# Side-chain swaps in an antibody Fv against acyl-carrier protein

The target, a bacterial acyl-carrier protein: MADAALKDQLKAIISKATGGAVSVAAIGDDVALMDLGVDSMAALEVVMELEMQFGVSITDMEAGKEAFTSINSLANFVEANRS

The starting Fv, numbered sequentially along each chain: VH: QVQLVQSGAEVKKPGSSVKVSCKASGGIFSTYLISWVRQAPGQGLEWMGWISPVFGFTNYAQKFQGRVIITADESSNTAYMELNSLKSEDTAVYYCAKHAYYRDDDDPGTLISVIDIWGQGTMVTVSS VL: DIVLTQTPLSLPVSLGDQASISCRSSQSVLDSNGRKSLHWYLQKPGQSPKLLIYKISDRASGVPDRFSGSGSGTDFTLKISRVEAEDLGVYFCSQSYFLYWVTFGAGTKLELK

Folding the sequences together gives this model.
């Protein structure tokens, strides 16, 4: 299970990728990220931050879609794929 | 190290289409951002658009919107640029190129994108 | 549309000269969005462009320290302290706005007198 510190980091990354349009406080752990208005440019910026901050790459479109479902799914993806 | 190898030169008639390939090696292709840039003989560089293979997202320069189609095939690590309704002014060398990302020195939370690795170029000649 | 204006378009030099190339942007690199930057490329005869300077002043890997970039806002300069034969070619400035667009100047040809 991903810890709360990782989830907080991911919320900060997503909020910044939206230019602050989505506040960290608005991002619940189970809330669907697409319901928060995370668009394609924000999603690509998040992918880049995952690579730079955690060394984690999304190499499969279906796995990427599943990982971007919520903070919980994204955190689990990061935990499963970082060294 | 990343390398981009492009398909060979093409001669096309006006009104036809061309599809140039760009095969990547030396990294994880699905994570790349690949731009296409062209250069008419004796002229400068002109950005056409990019693709992100992992999501299939594209972004086209306004000048080429409606005429250019950029695609990617993850199974072959190859990006493609197709330009339709060719005219003589489309005669150019077409480059594919990979982006790199850096943090801004004054705002480390900000990412800056730059084109850093270029293919060898593909000459497309449009003549009747 | 964003326009980058390079001056001069042709710069004849002797080997060992100092060279200076200007790039002026129609839109500020210091936009409050904070994701714009300016870069320089060298295209040697018969070759693809190669990244020379990124983020205004940072040298790409393998670029000698005789190359320096500077500027802010809309005005940018590339300097070569002592021109060598391998420096000849066409220099392009480029402005990027993260994932939204990339544009290039018309180029400056550095050539022997």
């Amino acid at each position: 299970m991903a810890d709360a510190a990782l989830k907080d980091q991911l919320k900060a990354i997503i909020s910044k990728a939206t230019g602050g349009a989505v506040s960290v406080a608005a991002i619940g752990d189970d809330v669907a990220l697409m319901d928060l208005g995370v668009d394609s440019m924000a999603a690509l910026e998040v992918v880049m931050e995952l690579e730079m901050q955690f060394g984690v790459s999304i190499t499969d479109m279906e796995a990427g879609k599943e990982a971007f479902t919520s903070i919980n799914s994204l955190a689990n993806f990061v935990e499963a794929n970082r060294s | 190290q990343v390398q981009l190898v492009q398909s060979g030169a093409e001669v096309k008639k006006p009104g036809s289409s061309v599809k140039v390939s760009c095969k990547a090696s030396g990294g994880i292709f699905s994570t790349y951002l690949i731009s296409w840039v062209r250069q008419a003989p004796g002229q400068g560089l002109e950005w056409m658009g990019w693709i992100s293979p992992v999501f299939g997202f594209t972004n086209y320069a306004q000048k080429f919107q409606g005429r250019v189609i950029i695609t990617a095939d993850e199974s072959s690590n190859t990006a493609y640029m197709e330009l339709n309704s060719l005219k003589s002014e489309d005669t150019a060398v077409y480059y594919c190129a990979k982006h790199a990302y850096y943090r801004d020195d004054d705002d480390p939370g900000t990412l800056i994108s730059v084109i850093d690795i270029w293919g060898q170029g593909t000459m497309v000649t449009v003549s009747s | 549309d964003i326009v980058l204006t390079q001056t001069p378009l042709s710069l004849p030099v002797s080997l060992g000269d100092q060279a200076s190339i200007s790039c002026r942007s129609s839109q500020s690199v210091l936009d409050s969005n904070g994701r714009k930057s300016l870069h320089w490329y060298l295209q040697k005869p018969g070759q693809s462009p190669k990244l020379l300077i990124y983020k205004i002043s940072d040298r790409a890997s393998g670029v000698p320290d005789r190359f320096s970039g500077s500027g802010s806002g809309t005005d940018f300069t590339l300097k070569i302290s002592r021109v060598e034969a391998e420096d000849l070619g066409v220099y392009f400035c480029s402005q990027s706005y993260f994932l939204y667009w990339v544009t290039f100047g018309a180029g400056t040809k550095l050539e022997l007198k």

All structures and effects described here come from computational predictions of the binding interface, not from measurements.

## Step 1: H:F57→L/H:Y102→F/H:R103→E

Swapped into the starting design, these three changes boost predicted binding. (H: and L: mark the binder's heavy and light chains; unprefixed residues belong to the target.)

In CDR-H2, the smaller H:L57 keeps the phenylalanine's contact with S40 but lets go of L44. In CDR-H3, H:F102 grazes M52, where the tyrosine had no steady partner. H:R103 paired with E49 and lay against M52, whereas H:E103 puts one negative charge near another. That should be unfavorable, so the contacts do not readily explain the gain. The trio becomes the running best.

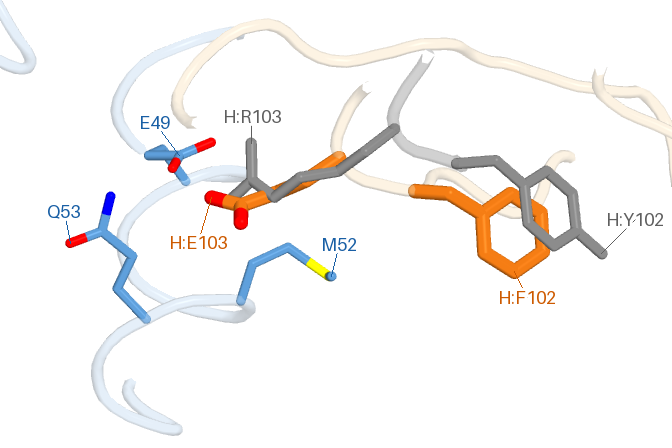
H:R103→E and H:Y102→F near E49, M52 and Q53, with old side chains in gray, new ones in orange and target residues in blue. Throughout, dashed lines are the polar contacts of just the one model drawn; the text goes by what most predictions agree on, which may be fewer bonds.

## Step 2: H:L57→R/H:G109→N/L:Y100→R

This combination seems to hurt predicted binding badly. Before the swaps, H:L57 touches S40, H:G109 skims K16 and E49, and L:Y100 rests on M41. The variant cannot be placed reliably, so its contacts are unknown. Two charged arginines may suit the surface around M41 poorly, but no swap is tested alone.

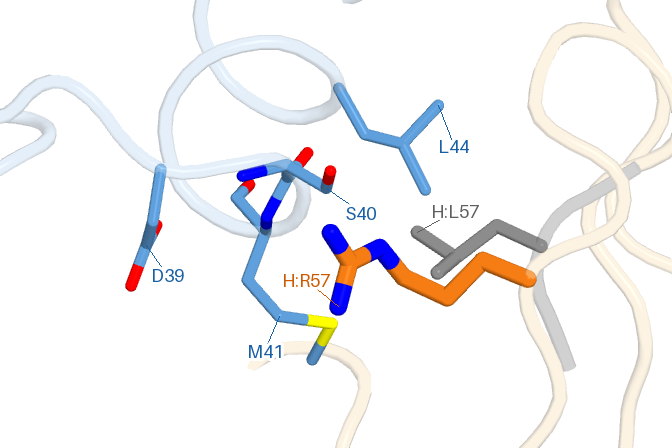
H:L57→R near D39, S40, M41 and L44, with the variant overlaid on the earlier design's pose.

## Step 3: H:L57→F/H:S113→F/L:F98→Y

This variant versus the running best: the variant is predicted to bind far more weakly. H:F57 still touches S40, and H:F113 reaches M48, where serine had no steady contact. L:Y98 adds a hydrogen bond to E45 but loses the phenylalanine's packing on M48. Elsewhere, H:F55 leaves L44 and H:T31 leaves T59. The added bulk may unsettle the fit more than the new contacts can repay.

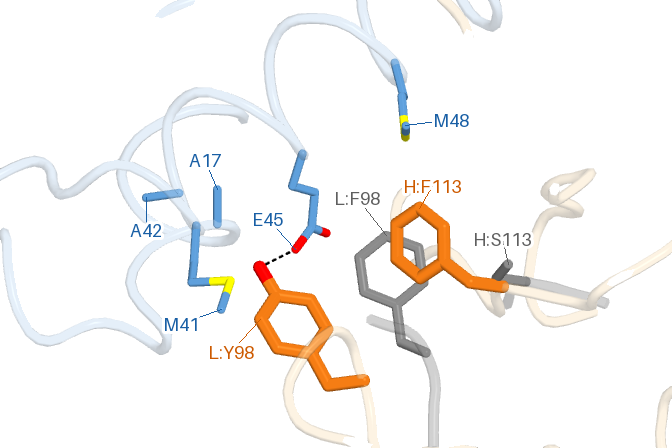
L:F98→Y and H:S113→F with A17, M41, A42, E45 and M48.

## Step 4: H:L111→F

Built from the running best, this variant is much the weaker binder in the model. The CDR-H3 leucine lies against M48 and E49. Phenylalanine keeps E49 but trades M48 for M52, and farther away H:V54 loses D60. Both side chains are hydrophobic, so shape is the likely issue: a rigid ring seems to fit this stretch of helix less well.

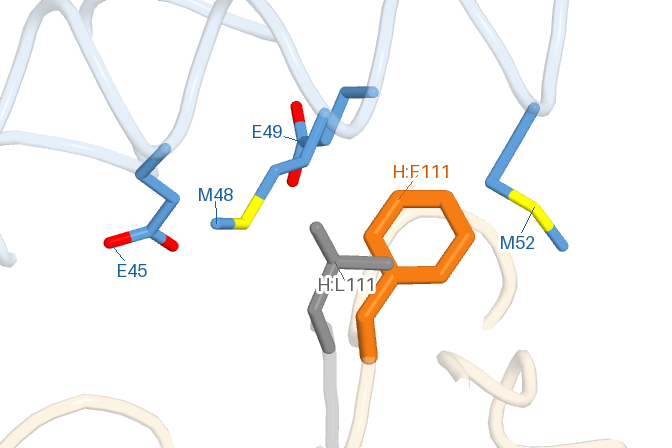
H:L111→F beside E45, M48, E49 and M52.

## Step 5: H:Y101→L

With this swap in place, the binder is expected to hold the target more loosely. Both side chains pack against M48 from CDR-H3, and the only contact lost is between H:T31 and T59. A broad aromatic face may cover methionine better than leucine does, although the contacts alone do not show this.

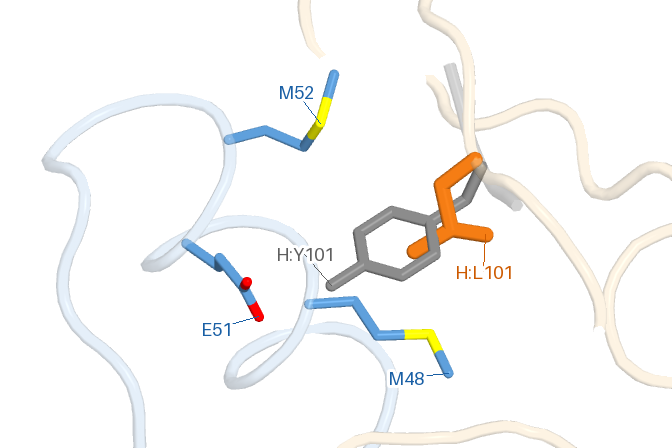
H:Y101→L beside M48, E51 and M52.

## Step 6: H:T110→V

Swapped into the running best, this change severely impairs predicted binding. The CDR-H3 threonine hydrogen-bonds to K16, while valine finds no steady partner. The two are almost the same shape, with a methyl replacing a hydroxyl, so the comparison suggests that the polar link to the lysine matters.

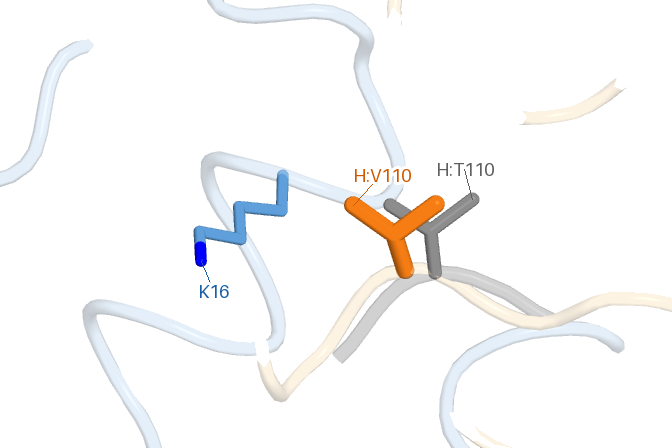
H:T110→V beside K16.

## Step 7: H:F55→Y/L:F98→I/L:L99→T

These swaps seem to do great harm to modelled binding. In the running best, H:F55 covers L44 and V47, L:F98 covers E45 and M48, and L:L99 spans M41, L44 and M48. The variant has no trustworthy pose. Adding two hydroxyls and removing a ring plausibly spoils the match to this largely nonpolar helix face.

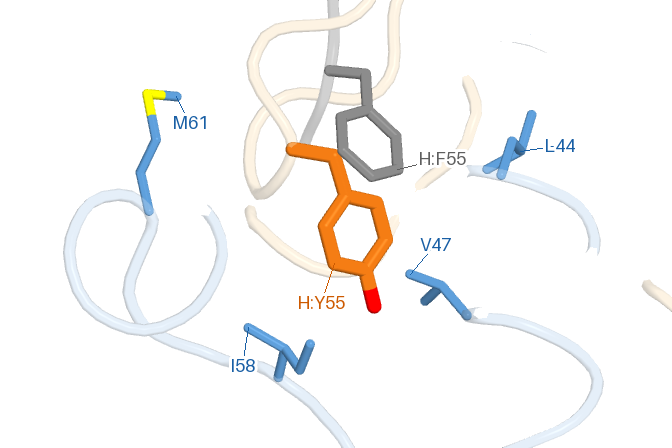
H:F55→Y with L44, V47, I58 and M61.

## Step 8: H:L33→W/H:Y101→F/H:G109→K

Against the running best, this variant is predicted to bind far more weakly. Beforehand, H:L33 only brushes L44 and M48, H:Y101 lies on M48, and H:G109 sits near K16 and E49. The new complex is too uncertain to read. Tryptophan could crowd the helix, and lysine could repel K16, but these effects cannot be separated from the loss of the tyrosine hydroxyl.

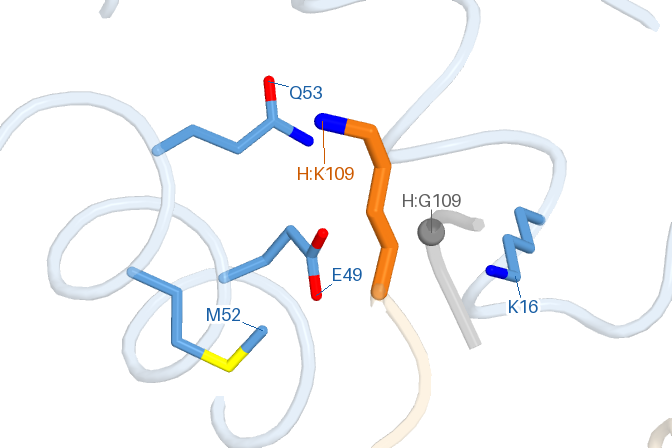
H:G109→K with K16, E49, M52 and Q53.

## Step 9: H:T31→S/H:S52→D/H:L111→I

This variant is computed to be a much weaker binder than the running best. In CDR-H1, H:S31 exchanges packing on T59 for a hydrogen bond to E51, and neighboring H:S30 loses its bond to the T59 backbone. H:I111 keeps M48 and E49 and adds M52. H:D52 touches L44 as the serine did, but now sets a charge against a hydrocarbon side chain. That mismatch and the looser hold on T59 are both plausible costs.

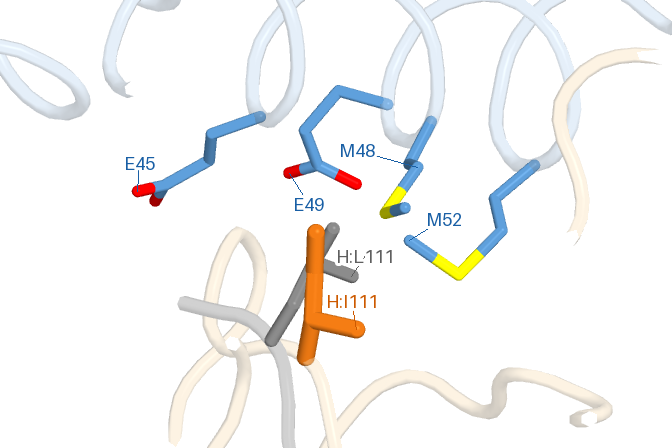
H:L111→I beside E45, M48, E49 and M52.

## Step 10: H:D107→Y/H:L111→M/L:Y100→N

Once these swaps are made, the binder is expected to grip far more loosely. They remove the aspartate that forms a salt bridge with K16, replace the leucine on M48 and E49, and take away the ring on M41. No dependable pose emerges. Tyrosine cannot supply the lost negative charge, though any of the three swaps may contribute.

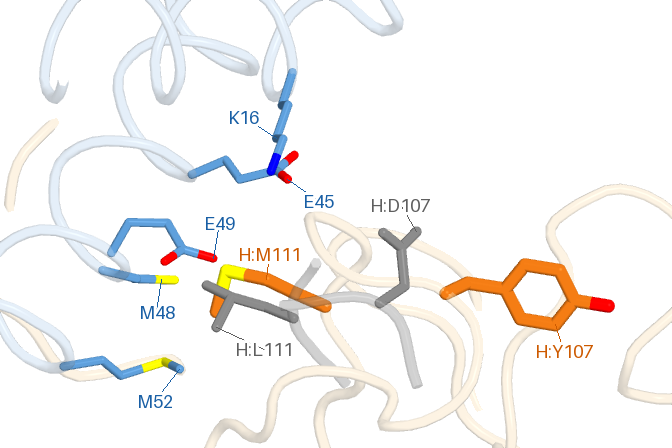
H:L111→M and H:D107→Y with K16, E45, M48, E49 and M52.

## Step 11: H:P108→N

Swapped into the running best, this change impairs predicted binding. Proline and asparagine each just graze K16, but their neighbors behave differently. H:D107 loses its salt bridge to K16 and H:T110 loses its hydrogen bond, while the H:G109 backbone gains one. Proline restricts backbone motion, so it probably holds CDR-H3 in a shape that presents both side chains to the lysine.

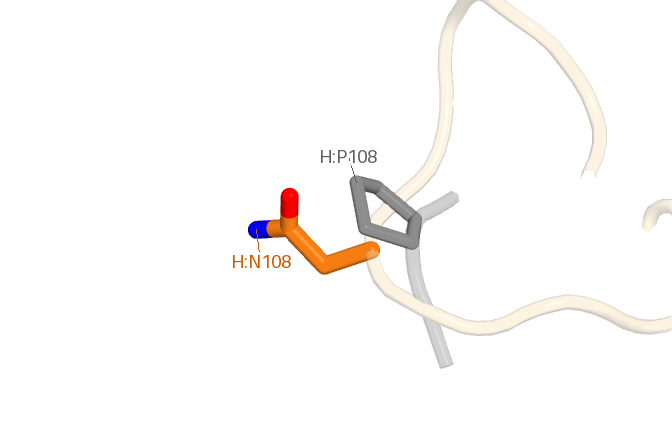
H:P108→N, with no target residue close enough to be drawn.

## Step 12: H:V54→L/H:G109→N/L:N33→D

This trio seems to help predicted binding. H:V54 touched T59 and D60, and the longer leucine extends along the same target loop to I58 and M61. H:N109 turns glycine's faint contacts into packing on I13 and K16 and a hydrogen bond to Q53. L:D33, in CDR-L1, makes a backbone hydrogen bond with K16 where asparagine had no steady contact.

H:F55 also gains A43 and M61, and H:P108 gains a backbone bond with Q53. The credit cannot be divided, but H:N109, also present in step 2, is evidently compatible with a good modelled fit. All three swaps enter the running best.

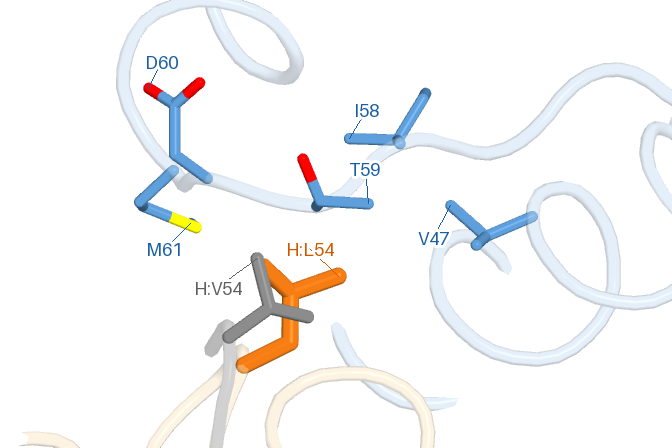
H:V54→L with V47, I58, T59, D60 and M61.

## Step 13: H:L57→R/H:F102→I/L:Y100→R

Compared with the new running best, this variant is predicted to bind far more weakly. H:L57 was touching S40 and M41, L:Y100 was on M41, and H:F102 was skimming M52. As in step 2, the model cannot settle on a pose. The shared arginine pair strengthens the suspicion that the M41 region disfavors long, positively charged neighbors.

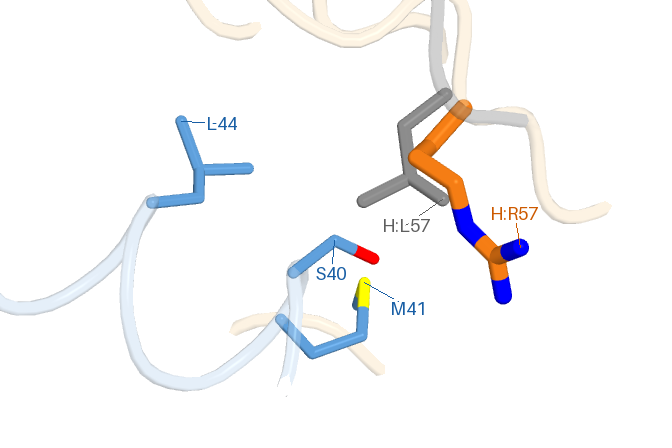
H:L57→R beside S40, M41 and L44.

## Step 14: H:G56→D

Built from the running best, this variant is the stronger binder in the model. Neither glycine nor aspartate makes steady contact with the target from this CDR-H2 position. Elsewhere, L:L99 loses E45 and L:R35 comes near the like-charged K16, and neither shift explains the gain. An indirect effect on the loop carrying H:L54, H:F55 and H:L57 is possible. H:D56 joins the running best.

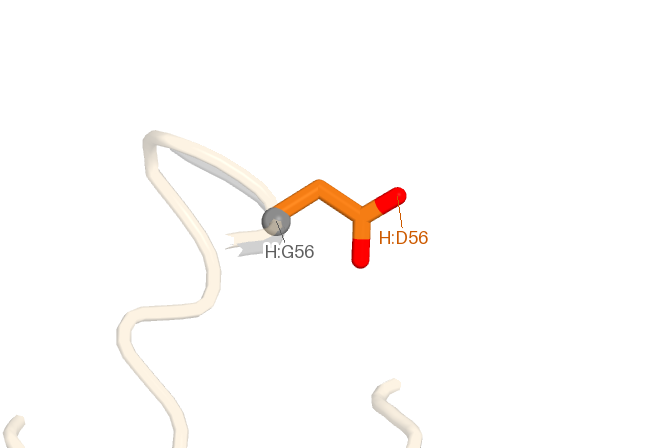
H:G56→D, with no target residue near enough to be shown.

## Step 15: H:L54→V/H:L57→A/L:R35→D

With these swaps in place, the binder is expected to hold the target much more loosely. Two of them shorten leucines, one on I58, T59 and D60 and the other on S40 and M41. The third reverses the charge of L:R35, which bridges to E45 and hydrogen-bonds to the K16 backbone. The resulting pose is unreliable. Aspartate might suit the nearby K16 charge, but it cannot replace the bridge to E45.

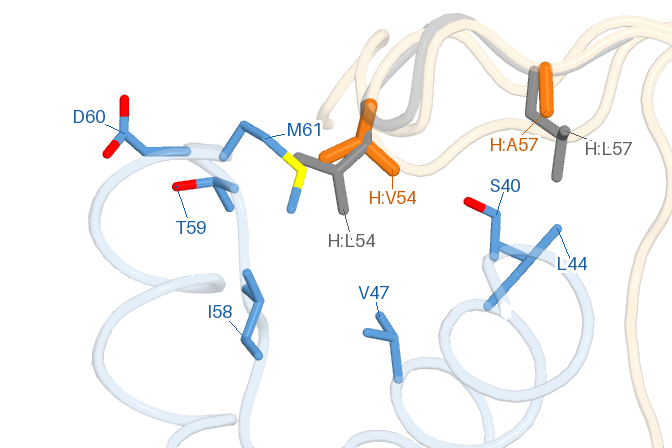
H:L54→V and H:L57→A with S40, L44, V47 and the I58–M61 stretch, the variant overlaid on the earlier design's pose.

## Step 16: H:L54→F

Swapped into the running best, this change sharply impairs predicted binding. Leucine follows I58, T59 and D60, whereas phenylalanine touches I58 and M61. CDR-H1 also loses both the H:S30 hydrogen bond and the H:T31 packing at T59. The ring is probably too bulky to fit without displacing these neighboring contacts.

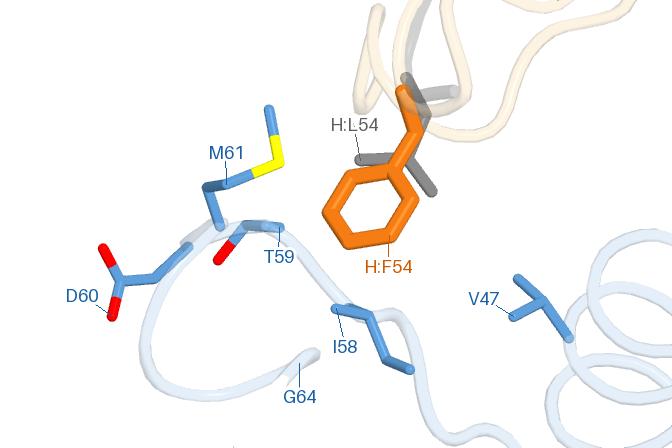
H:L54→F with V47, I58, T59, D60, M61 and G64.

## Step 17: H:S30→R/H:L54→D/L:L99→I

These swaps seem to hurt modelled binding greatly. They replace the serine bonded to the T59 backbone, the leucine along I58, T59 and D60, and the leucine spanning M41, L44 and M48. No credible pose is found. Aspartate near D60 invites repulsion, and the other two swaps alter fitted shapes, but the cause is not isolated.

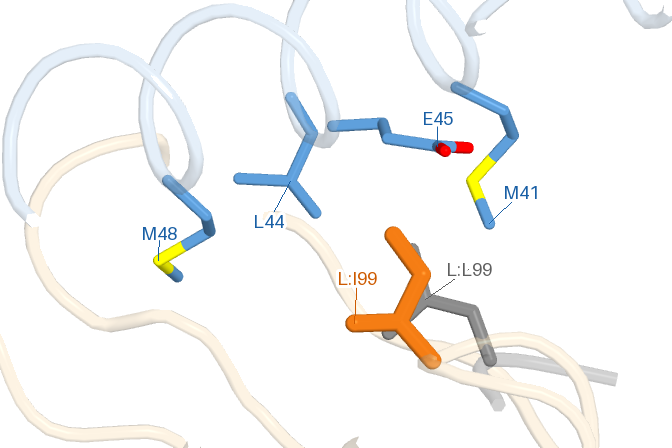
L:L99→I beside M41, L44, E45 and M48.

## The resulting design

The best design overall comes from step 14 and is predicted to bind far better than the start, with a confidently modelled interface. It carries H:V54→L/H:G56→D/H:F57→L/H:Y102→F/H:R103→E/H:G109→N/L:N33→D.

Its sequence: VH: QVQLVQSGAEVKKPGSSVKVSCKASGGIFSTYLISWVRQAPGQGLEWMGWISPLFDLTNYAQKFQGRVIITADESSNTAYMELNSLKSEDTAVYYCAKHAYFEDDDDPNTLISVIDIWGQGTMVTVSS VL: DIVLTQTPLSLPVSLGDQASISCRSSQSVLDSDGRKSLHWYLQKPGQSPKLLIYKISDRASGVPDRFSGSGSGTDFTLKISRVEAEDLGVYFCSQSYFLYWVTFGAGTKLELK

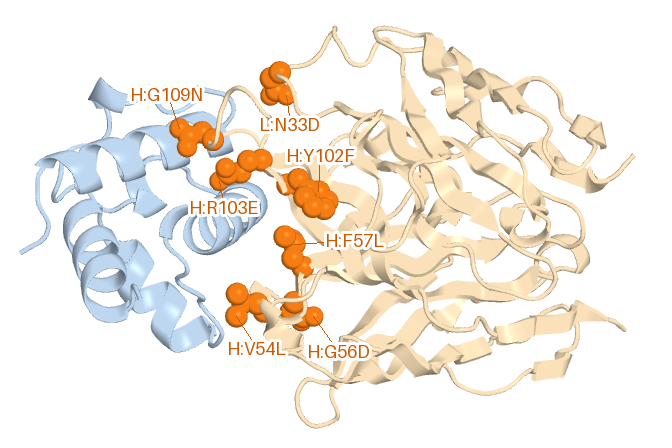
The whole final complex, with the target in pale blue, the binder in pale orange and side chains that differ from the start as orange spheres.

## What this target wants from a binder

The predictions favor fitted nonpolar cover over the helix face of M41, L44, V47 and M48. Aromatics supply it at H:W50, H:F55, H:Y101 and L:F98, and leucines at H:L57, H:L111 and L:L99. These classes are not interchangeable, since leucine fares worse at H:101 and phenylalanine fares much worse at H:111.

Along the I58–D60 loop, the models favor a medium-sized aliphatic residue, H:L54, with small hydroxyl-bearing H:S30 and H:T31 holding T59.

Around the nonpolar face, they favor specific polar partners. K16 takes the carboxylate of H:D107 and the hydroxyl of H:T110, apparently positioned by H:P108. Q53 takes the amide of H:N109, and E45 the positive charge of L:R35.

The predictions argue against a ring at H:54, removing the H:T110 hydroxyl and loosening the loop at H:P108. Less certainly, because these swaps come in groups, they discourage paired arginines near M41 and polar or charged replacements against L44.